Our target is the DNA repair protein RecO from Azobacteroides pseudotrichonymphae genomovar. CFP2: MLYKTKAITLYNINYNDNYSIVHVLTEEFGPVSYLTAKFKKQKTHLSKSFFHPLSLVELEVEHKNLREIQYIKEAKTYIPLVSLLNNPIKSSICIFLAEFISKALKEKQSDKLLFNYILQSIQVLEFIEKNYSNFHLVFTIRLSQFLGFYPNNTDYSKGMYFDMQNGIFVQQQPPHTHFVHSDDSWIVAKLLQMNYENMFHFQFTRNERKKIISQILEYYYLHLGGFSKIKSLAILHSVFD

We start from this 63-residue minibinder: MSEELKELAEEFEKRDDDIFSSTIEWLLELARRNPKYRKRYARILRILLKEWRDDDDDDRRRR

Predicted complex (target, then binder):
Amino acid sequence: MLYKTKAITLYNINYNDNYSIVHVLTEEFGPVSYLTAKFKKQKTHLSKSFFHPLSLVELEVEHKNLREIQYIKEAKTYIPLVSLLNNPIKSSICIFLAEFISKALKEKQSDKLLFNYILQSIQVLEFIEKNYSNFHLVFTIRLSQFLGFYPNNTDYSKGMYFDMQNGIFVQQQPPHTHFVHSDDSWIVAKLLQMNYENMFHFQFTRNERKKIISQILEYYYLHLGGFSKIKSLAILHSVFD
Amino acid sequence: MSEELKELAEEFEKRDDDIFSSTIEWLLELARRNPKYRKRYARILRILLKEWRDDDDDDRRRR
Repeated sequence: MLYKTKAITLYNINYNDNYSIVHVLTEEFGPVSYLTAKFKKQKTHLSKSFFHPLSLVELEVEHKNLREIQYIKEAKTYIPLVSLLNNPIKSSICIFLAEFISKALKEKQSDKLLFNYILQSIQVLEFIEKNYSNFHLVFTIRLSQFLGFYPNNTDYSKGMYFDMQNGIFVQQQPPHTHFVHSDDSWIVAKLLQMNYENMFHFQFTRNERKKIISQILEYYYLHLGGFSKIKSLAILHSVFD
Repeated sequence: MSEELKELAEEFEKRDDDIFSSTIEWLLELARRNPKYRKRYARILRILLKEWRDDDDDDRRRR
């Protein structure tokens, strides 16, 4: 059957001389892998990168119940992303987020609220002009809310540890190795207060931001089966130098 | 600079079935579109190539 759906491109890979496999997050079907015909050469090679990381598209797709891989029949841009294409800091954030989303949502079923959150987040990044160095921190921690393991932040006071296994602040060092020490747990408390509107108020050093994102990734590893290393994290670190 | 990007593209062609293949194509296009950032995109591509080489080495040790 033919369907129309909004989608967010995550990545695509070569399949053969005539086809690519495009991995997308769809509004209607969650994460799906589609076969698509490789774009014919035109006057401009821009069509080669139509399905770039986080591109916002509207798809006409064919779903057949007996197949693991479905087909893209037609695709068009839903929202053009100009700032993301012309700003290497934003482009690097996109590369990181596309990999992060693909690995965090690999087994996720369709969830329109989650899709809308990601769609709106990409638009925030597209239109924000300055003071977005904390964007990826806010995005990644808030995404855990849609996955069911957002940390409990109701009881923080100075001197507490953050227990990553249980997602809570505790008075004593946990009996396992997956915790944030009391010297650094204030950073977790601040992270949980941030949103896109107030994130510019939170002044972290470069090393603190590196530590925070590493802690978020460890938290995902603990709470999300099959979550794996994010290779593009190194790119993100290089652009904030 | 054009030669540096060409050399990087040739190196990445050896790995065209990785999940980063679309990202590499996109970065090469962004570098072409934004000449003032060409060196920055080349740096990003070199970081990706290093991460692939390190992963290959880790896989060999497991075998």

The site has a hydrophobic middle, including the target's Pro53, Leu85, Pro88, Ile95 and Ile235, bordered by a strand carrying Tyr11 and Asn12 and by several lysines. The binder lays two helices across it. Every structure and binding effect here is computed rather than measured. Each variant is made from the best design so far, which we call the parent.

## Positions 16 and 41

We begin with aspartate 16 to glutamate and tyrosine 41 to phenylalanine. Asp16, in the first helix, grazes the target's Asn14; Tyr41, in the second, rests on its Pro88. The prediction is that binding probably weakens. Glu16 hydrogen-bonds to target Ser228, Phe41 adds target Ser91, and the binder shifts. Neither replacement can be blamed individually.

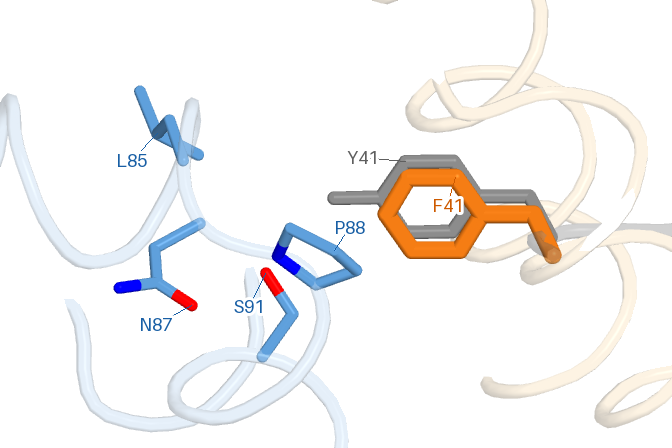
Tyrosine 41 (gray) to phenylalanine (orange), with target Leu85, Pro88 and Ser91 in blue. Each close-up shows one of several predicted models, with close polar atoms joined by dashes; the description keeps to bonds found in a majority of the models.

## Positions 23 and 44

Next come threonine 23 to alanine and isoleucine 44 to leucine. Thr23 touches the target's Ile95, and Ile44 its Ile235 and Val239. This variant is predicted to engage more strongly, and becomes the parent. Ala23 only brushes Ile95 and Leu44 keeps Ile235, while binder Asp17 gains a salt bridge to target Lys231. Perhaps the pair lets the helices settle better.

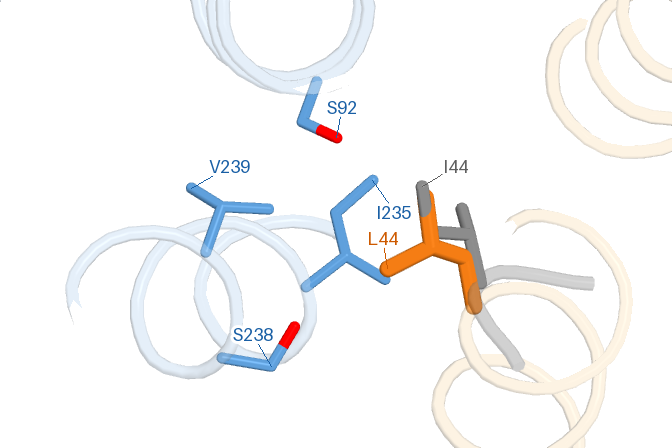
Isoleucine 44 to leucine, beside target Ile235 and Val239.

## Positions 26 and 37

Now take tryptophan 26 to phenylalanine and tyrosine 37 to glutamate. Trp26 sits among the target's Ser49, His52, Pro53, Leu85 and Ile95; Tyr37, in the binder's loop, meets target Pro88. The modelled hold stays about as it was, so the parent stands. Phe26 trades Ser49 for target Cys94, Glu37 keeps Pro88, and the binder shifts, with gains and losses that may cancel.

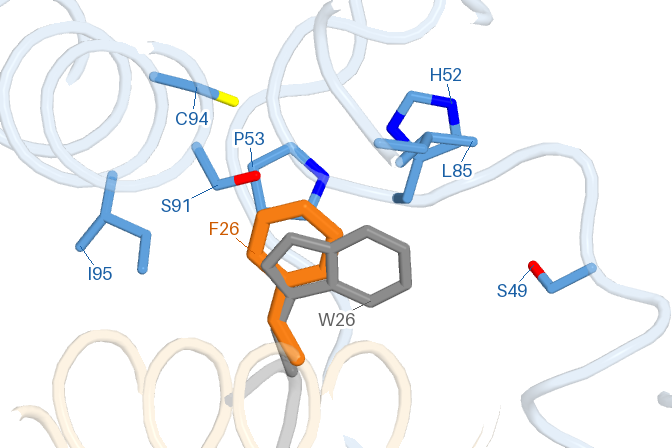
Tryptophan 26 to phenylalanine, among target His52, Pro53, Leu85 and Ile95.

## Position 41

Tyrosine 41 to methionine changes a ring lying against the target's Pro88. The computed verdict is a large impairment. Met41 still reaches Pro88, but the binder moves and its Asp17 loses the bridge to target Lys231. A flexible chain may brace this spot less well than tyrosine.

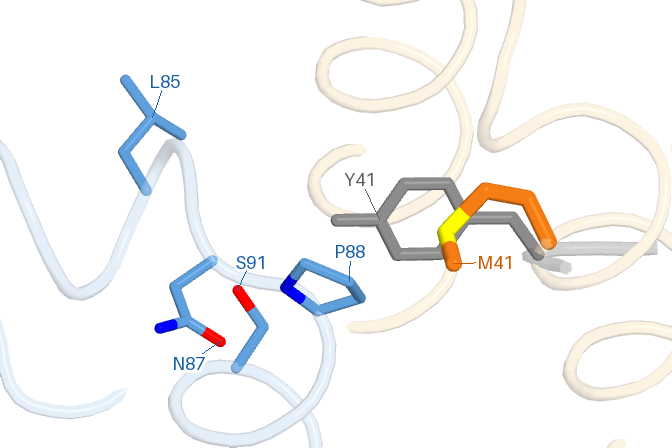
Tyrosine 41 to methionine, near target Pro88 and Ser91.

## Position 26

Here is tryptophan 26 to phenylalanine alone, in the pocket lined by the target's His52, Pro53, Leu85 and Ile95. It is predicted to be slightly beneficial, and we carry it forward. Phe26 again reaches target Cys94, and binder Arg33 picks up Leu85. The smaller ring seems to fit a little better.

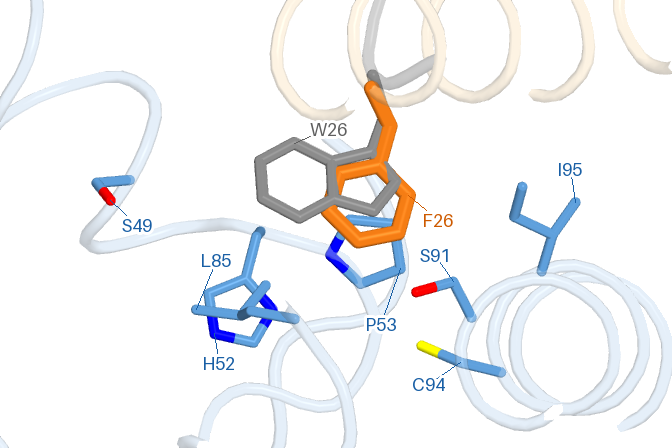
Tryptophan 26 to phenylalanine, with target Ser49, Pro53, Cys94 and Ile95.

## Positions 20 and 37

We turn to phenylalanine 20 to glutamate and tyrosine 37 to glutamate. These rings lean on the target's Lys231 and Pro88, respectively. The predicted call is essentially no change, and we keep the parent. Both contacts survive, and Glu20 adds a salt bridge to Lys231. Lost packing elsewhere, including binder Phe26 against target Cys94, may offset it.

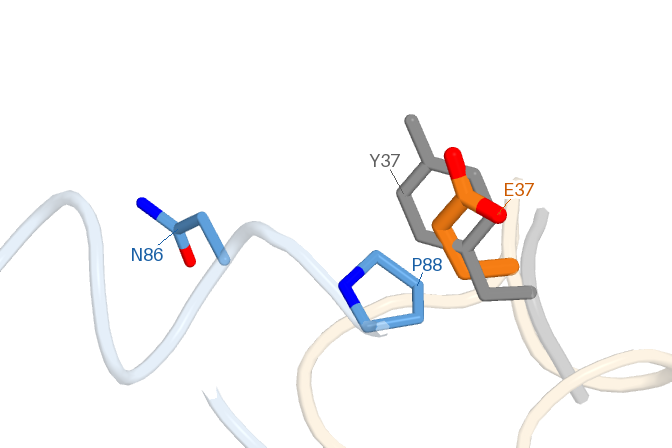
Tyrosine 37 to glutamate, beside target Asn86 and Pro88.

## Positions 17 and 58

Consider aspartate 17 to glutamate with aspartate 58 to glutamate. Asp17 pairs with the target's Lys231; Asp58 has no lasting partner. The variant is computed to engage more strongly, and is our new parent. Neither glutamate makes a stable contact, but binder Asp16 now bridges to target Lys103 and Lys231. That rearrangement may explain the gain, although binder Arg15 approaches the like-charged target Lys106.

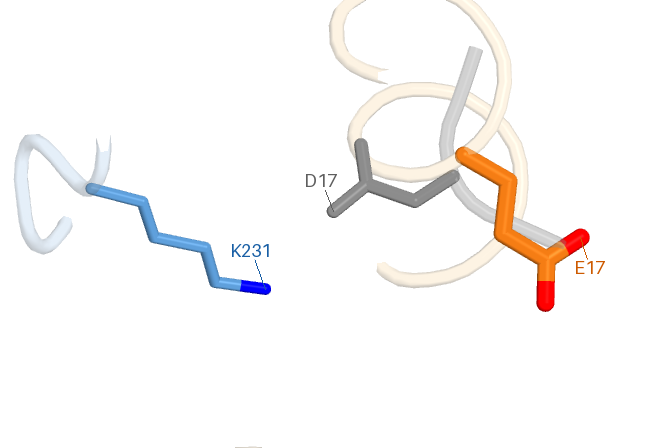
Aspartate 17 to glutamate, with target Lys231.

## Position 20

Now we try phenylalanine 20 to glutamate by itself. In this parent, Phe20 has no persistent contact with the target. The replacement leaves the predicted hold much as it was, and is not kept. Glu20 finds no partner either, which suggests this side chain contributes little here.

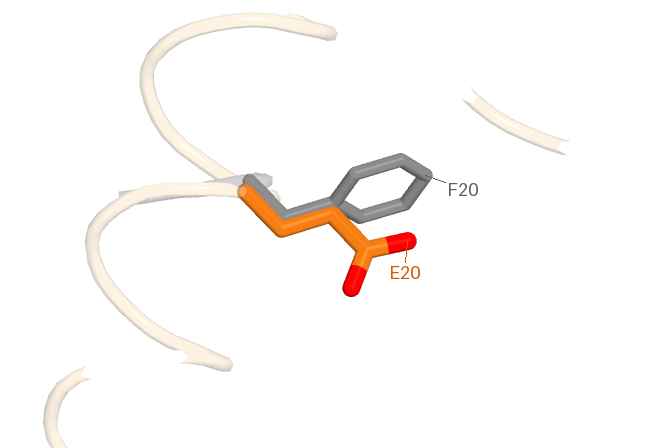
Phenylalanine 20 to glutamate, with no target residue near enough to draw.

## Positions 20 and 41

This variant combines phenylalanine 20 to glutamate with tyrosine 41 to phenylalanine. Phe20 is unengaged, while Tyr41 lies on the target's Pro88. The forecast is impaired binding. Glu20 bridges to target Lys231 and Phe41 adds target Ser91, but binder Asp16 loses both its bridges. Since Glu20 alone is neutral, suspicion falls on the missing tyrosine hydroxyl, though the contacts show no role for it.

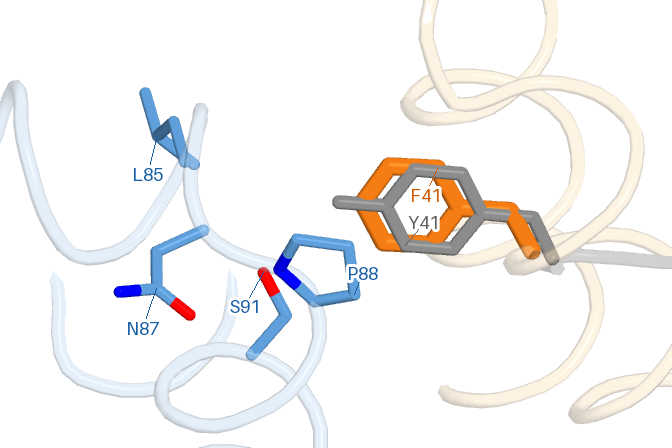
Tyrosine 41 to phenylalanine, near target Asn87, Pro88 and Ser91.

## Positions 22 and 30

Next are serine 22 to phenylalanine and leucine 30 to tyrosine. Ser22 touches the target's Tyr11 and hydrogen-bonds to its Asn12 backbone; Leu30 meets its Leu85. The pair is predicted to be severely detrimental. No reliable arrangement of the complex emerges, so we have no new contacts to inspect. Two bulky rings may crowd this face of the helix.

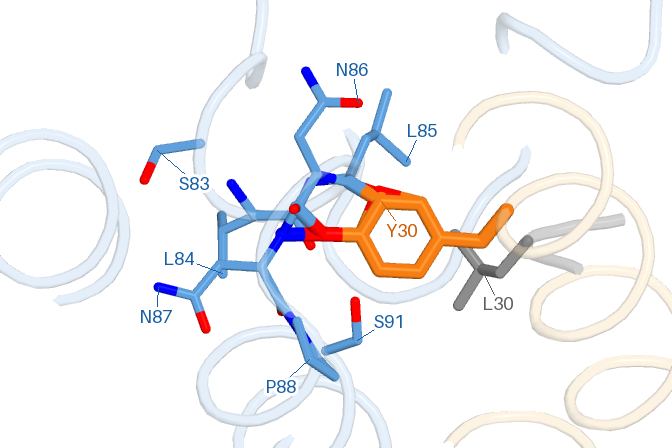
Leucine 30 to tyrosine, beside target Leu84, Leu85 and Asn86.

## Positions 12 and 22

We look at phenylalanine 12 to histidine and serine 22 to isoleucine. Phe12 has no regular partner, and Ser22 bonds to the target's Asn12 backbone. The prediction is reduced binding. His12 hydrogen-bonds to target Tyr11 and Ser33, and Ile22 lies against target Tyr11 and Ile13, but the binder shifts and its Asp16 bridges break. Isoleucine's side chain cannot supply serine's hydrogen bond, which may be part of the cost.

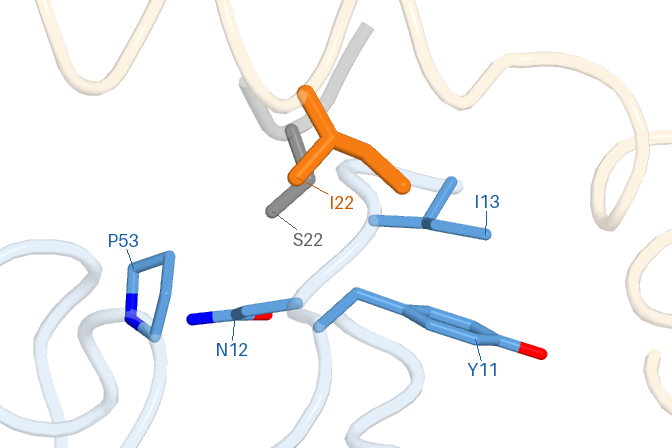
Serine 22 to isoleucine, by target Tyr11, Asn12 and Ile13.

## Positions 40 and 52

In the second helix, we have arginine 40 to valine and tryptophan 52 to aspartate. Arg40 contacts the target's Pro88, and Trp52 its Lys231. The variant is expected to engage about as strongly as the parent, which stays. Val40 keeps Pro88, and Asp52 swaps packing for a salt bridge to Lys231, apparently an even exchange overall.

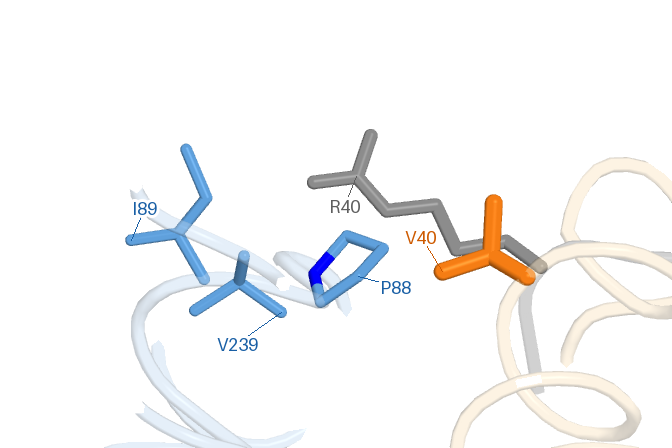
Arginine 40 to valine, near target Pro88, Ile89 and Val239.

## Positions 26 and 55

Take phenylalanine 26 to histidine with aspartate 55 to tryptophan. Phe26 fills the pocket around the target's Pro53, and Asp55 bridges to its Lys231. Together they leave the modelled hold looser. His26 loses target Leu85 and Cys94, and Trp55 touches Lys231 without pairing charges. Either a polar ring in an oily pocket or the lost bridge could be responsible.

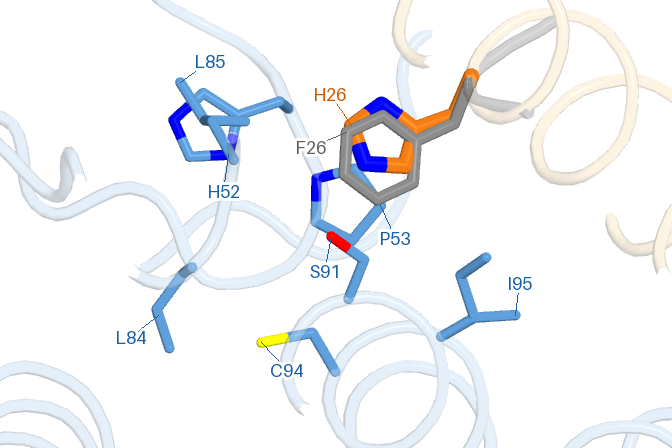
Phenylalanine 26 to histidine, among target Pro53, Leu85, Cys94 and Ile95.

## Positions 7 and 19

Here we have glutamate 7 to arginine and isoleucine 19 to proline. Glu7 makes no sustained contact; Ile19 nestles against the target's Tyr11 and Glu99. The computed result is a large impairment. Arg7 stays unengaged, Pro19 merely skims target Tyr11 and Asn12, and binder Asp16 loses its bridges. Proline plausibly both removes packing and distorts the helix, though it is not tested alone.

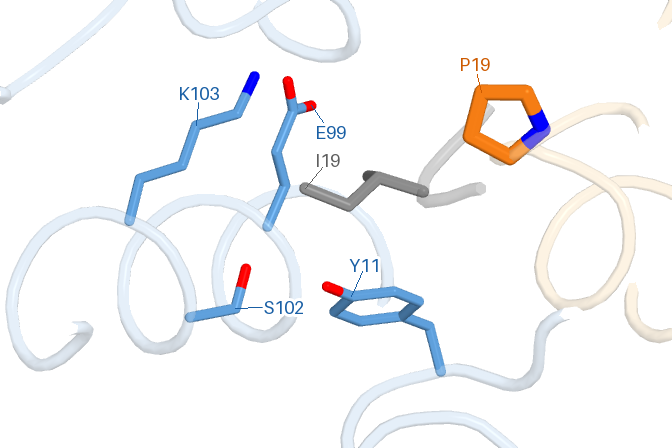
Isoleucine 19 to proline, with target Tyr11, Glu99 and Lys103.

## What the target wants

The best design overall is predicted to bind far better than the start: MSEELKELAEEFEKRDEDIFSSAIEFLLELARRNPKYRKRYARLLRILLKEWRDDDDEDRRRR

It carries threonine 23 to alanine, isoleucine 44 to leucine, tryptophan 26 to phenylalanine, aspartate 17 to glutamate and aspartate 58 to glutamate.

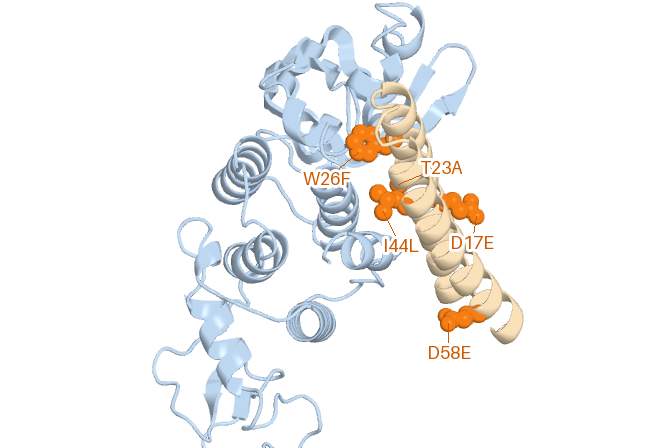
The whole final complex, target pale blue and binder pale orange, with side chains that differ from the start as orange spheres.

The predictions favor a hydrophobic center. At binder position 26, that means an aromatic ring, with phenylalanine slightly ahead of tryptophan, flanked by Leu27 and Leu30. On the second helix, they favor tyrosine at 41 against target Pro88, while the aliphatic Leu44, Ile47 and Leu48 cover the target helix around Ile235. The small Ala23 earns its place only jointly with Leu44.

At the edges, the favored design keeps Ile19 against target Tyr11 and a small hydrogen-bonding Ser22 beside the target's Asn12 backbone. Its acidic Asp16, Glu51 and Asp55 meet target lysines, although new salt bridges from positions 20 or 52 bring no net predicted gain in the variants tried. Binder positions 20, 37, 40 and 52 look fairly tolerant.

The predictions argue against replacing the binder's Tyr41 with methionine, and probably with phenylalanine. On the less direct evidence of paired replacements, they also discourage proline at 19, bulky side chains at 22 and 30, histidine at 26 and giving up the acid at 55.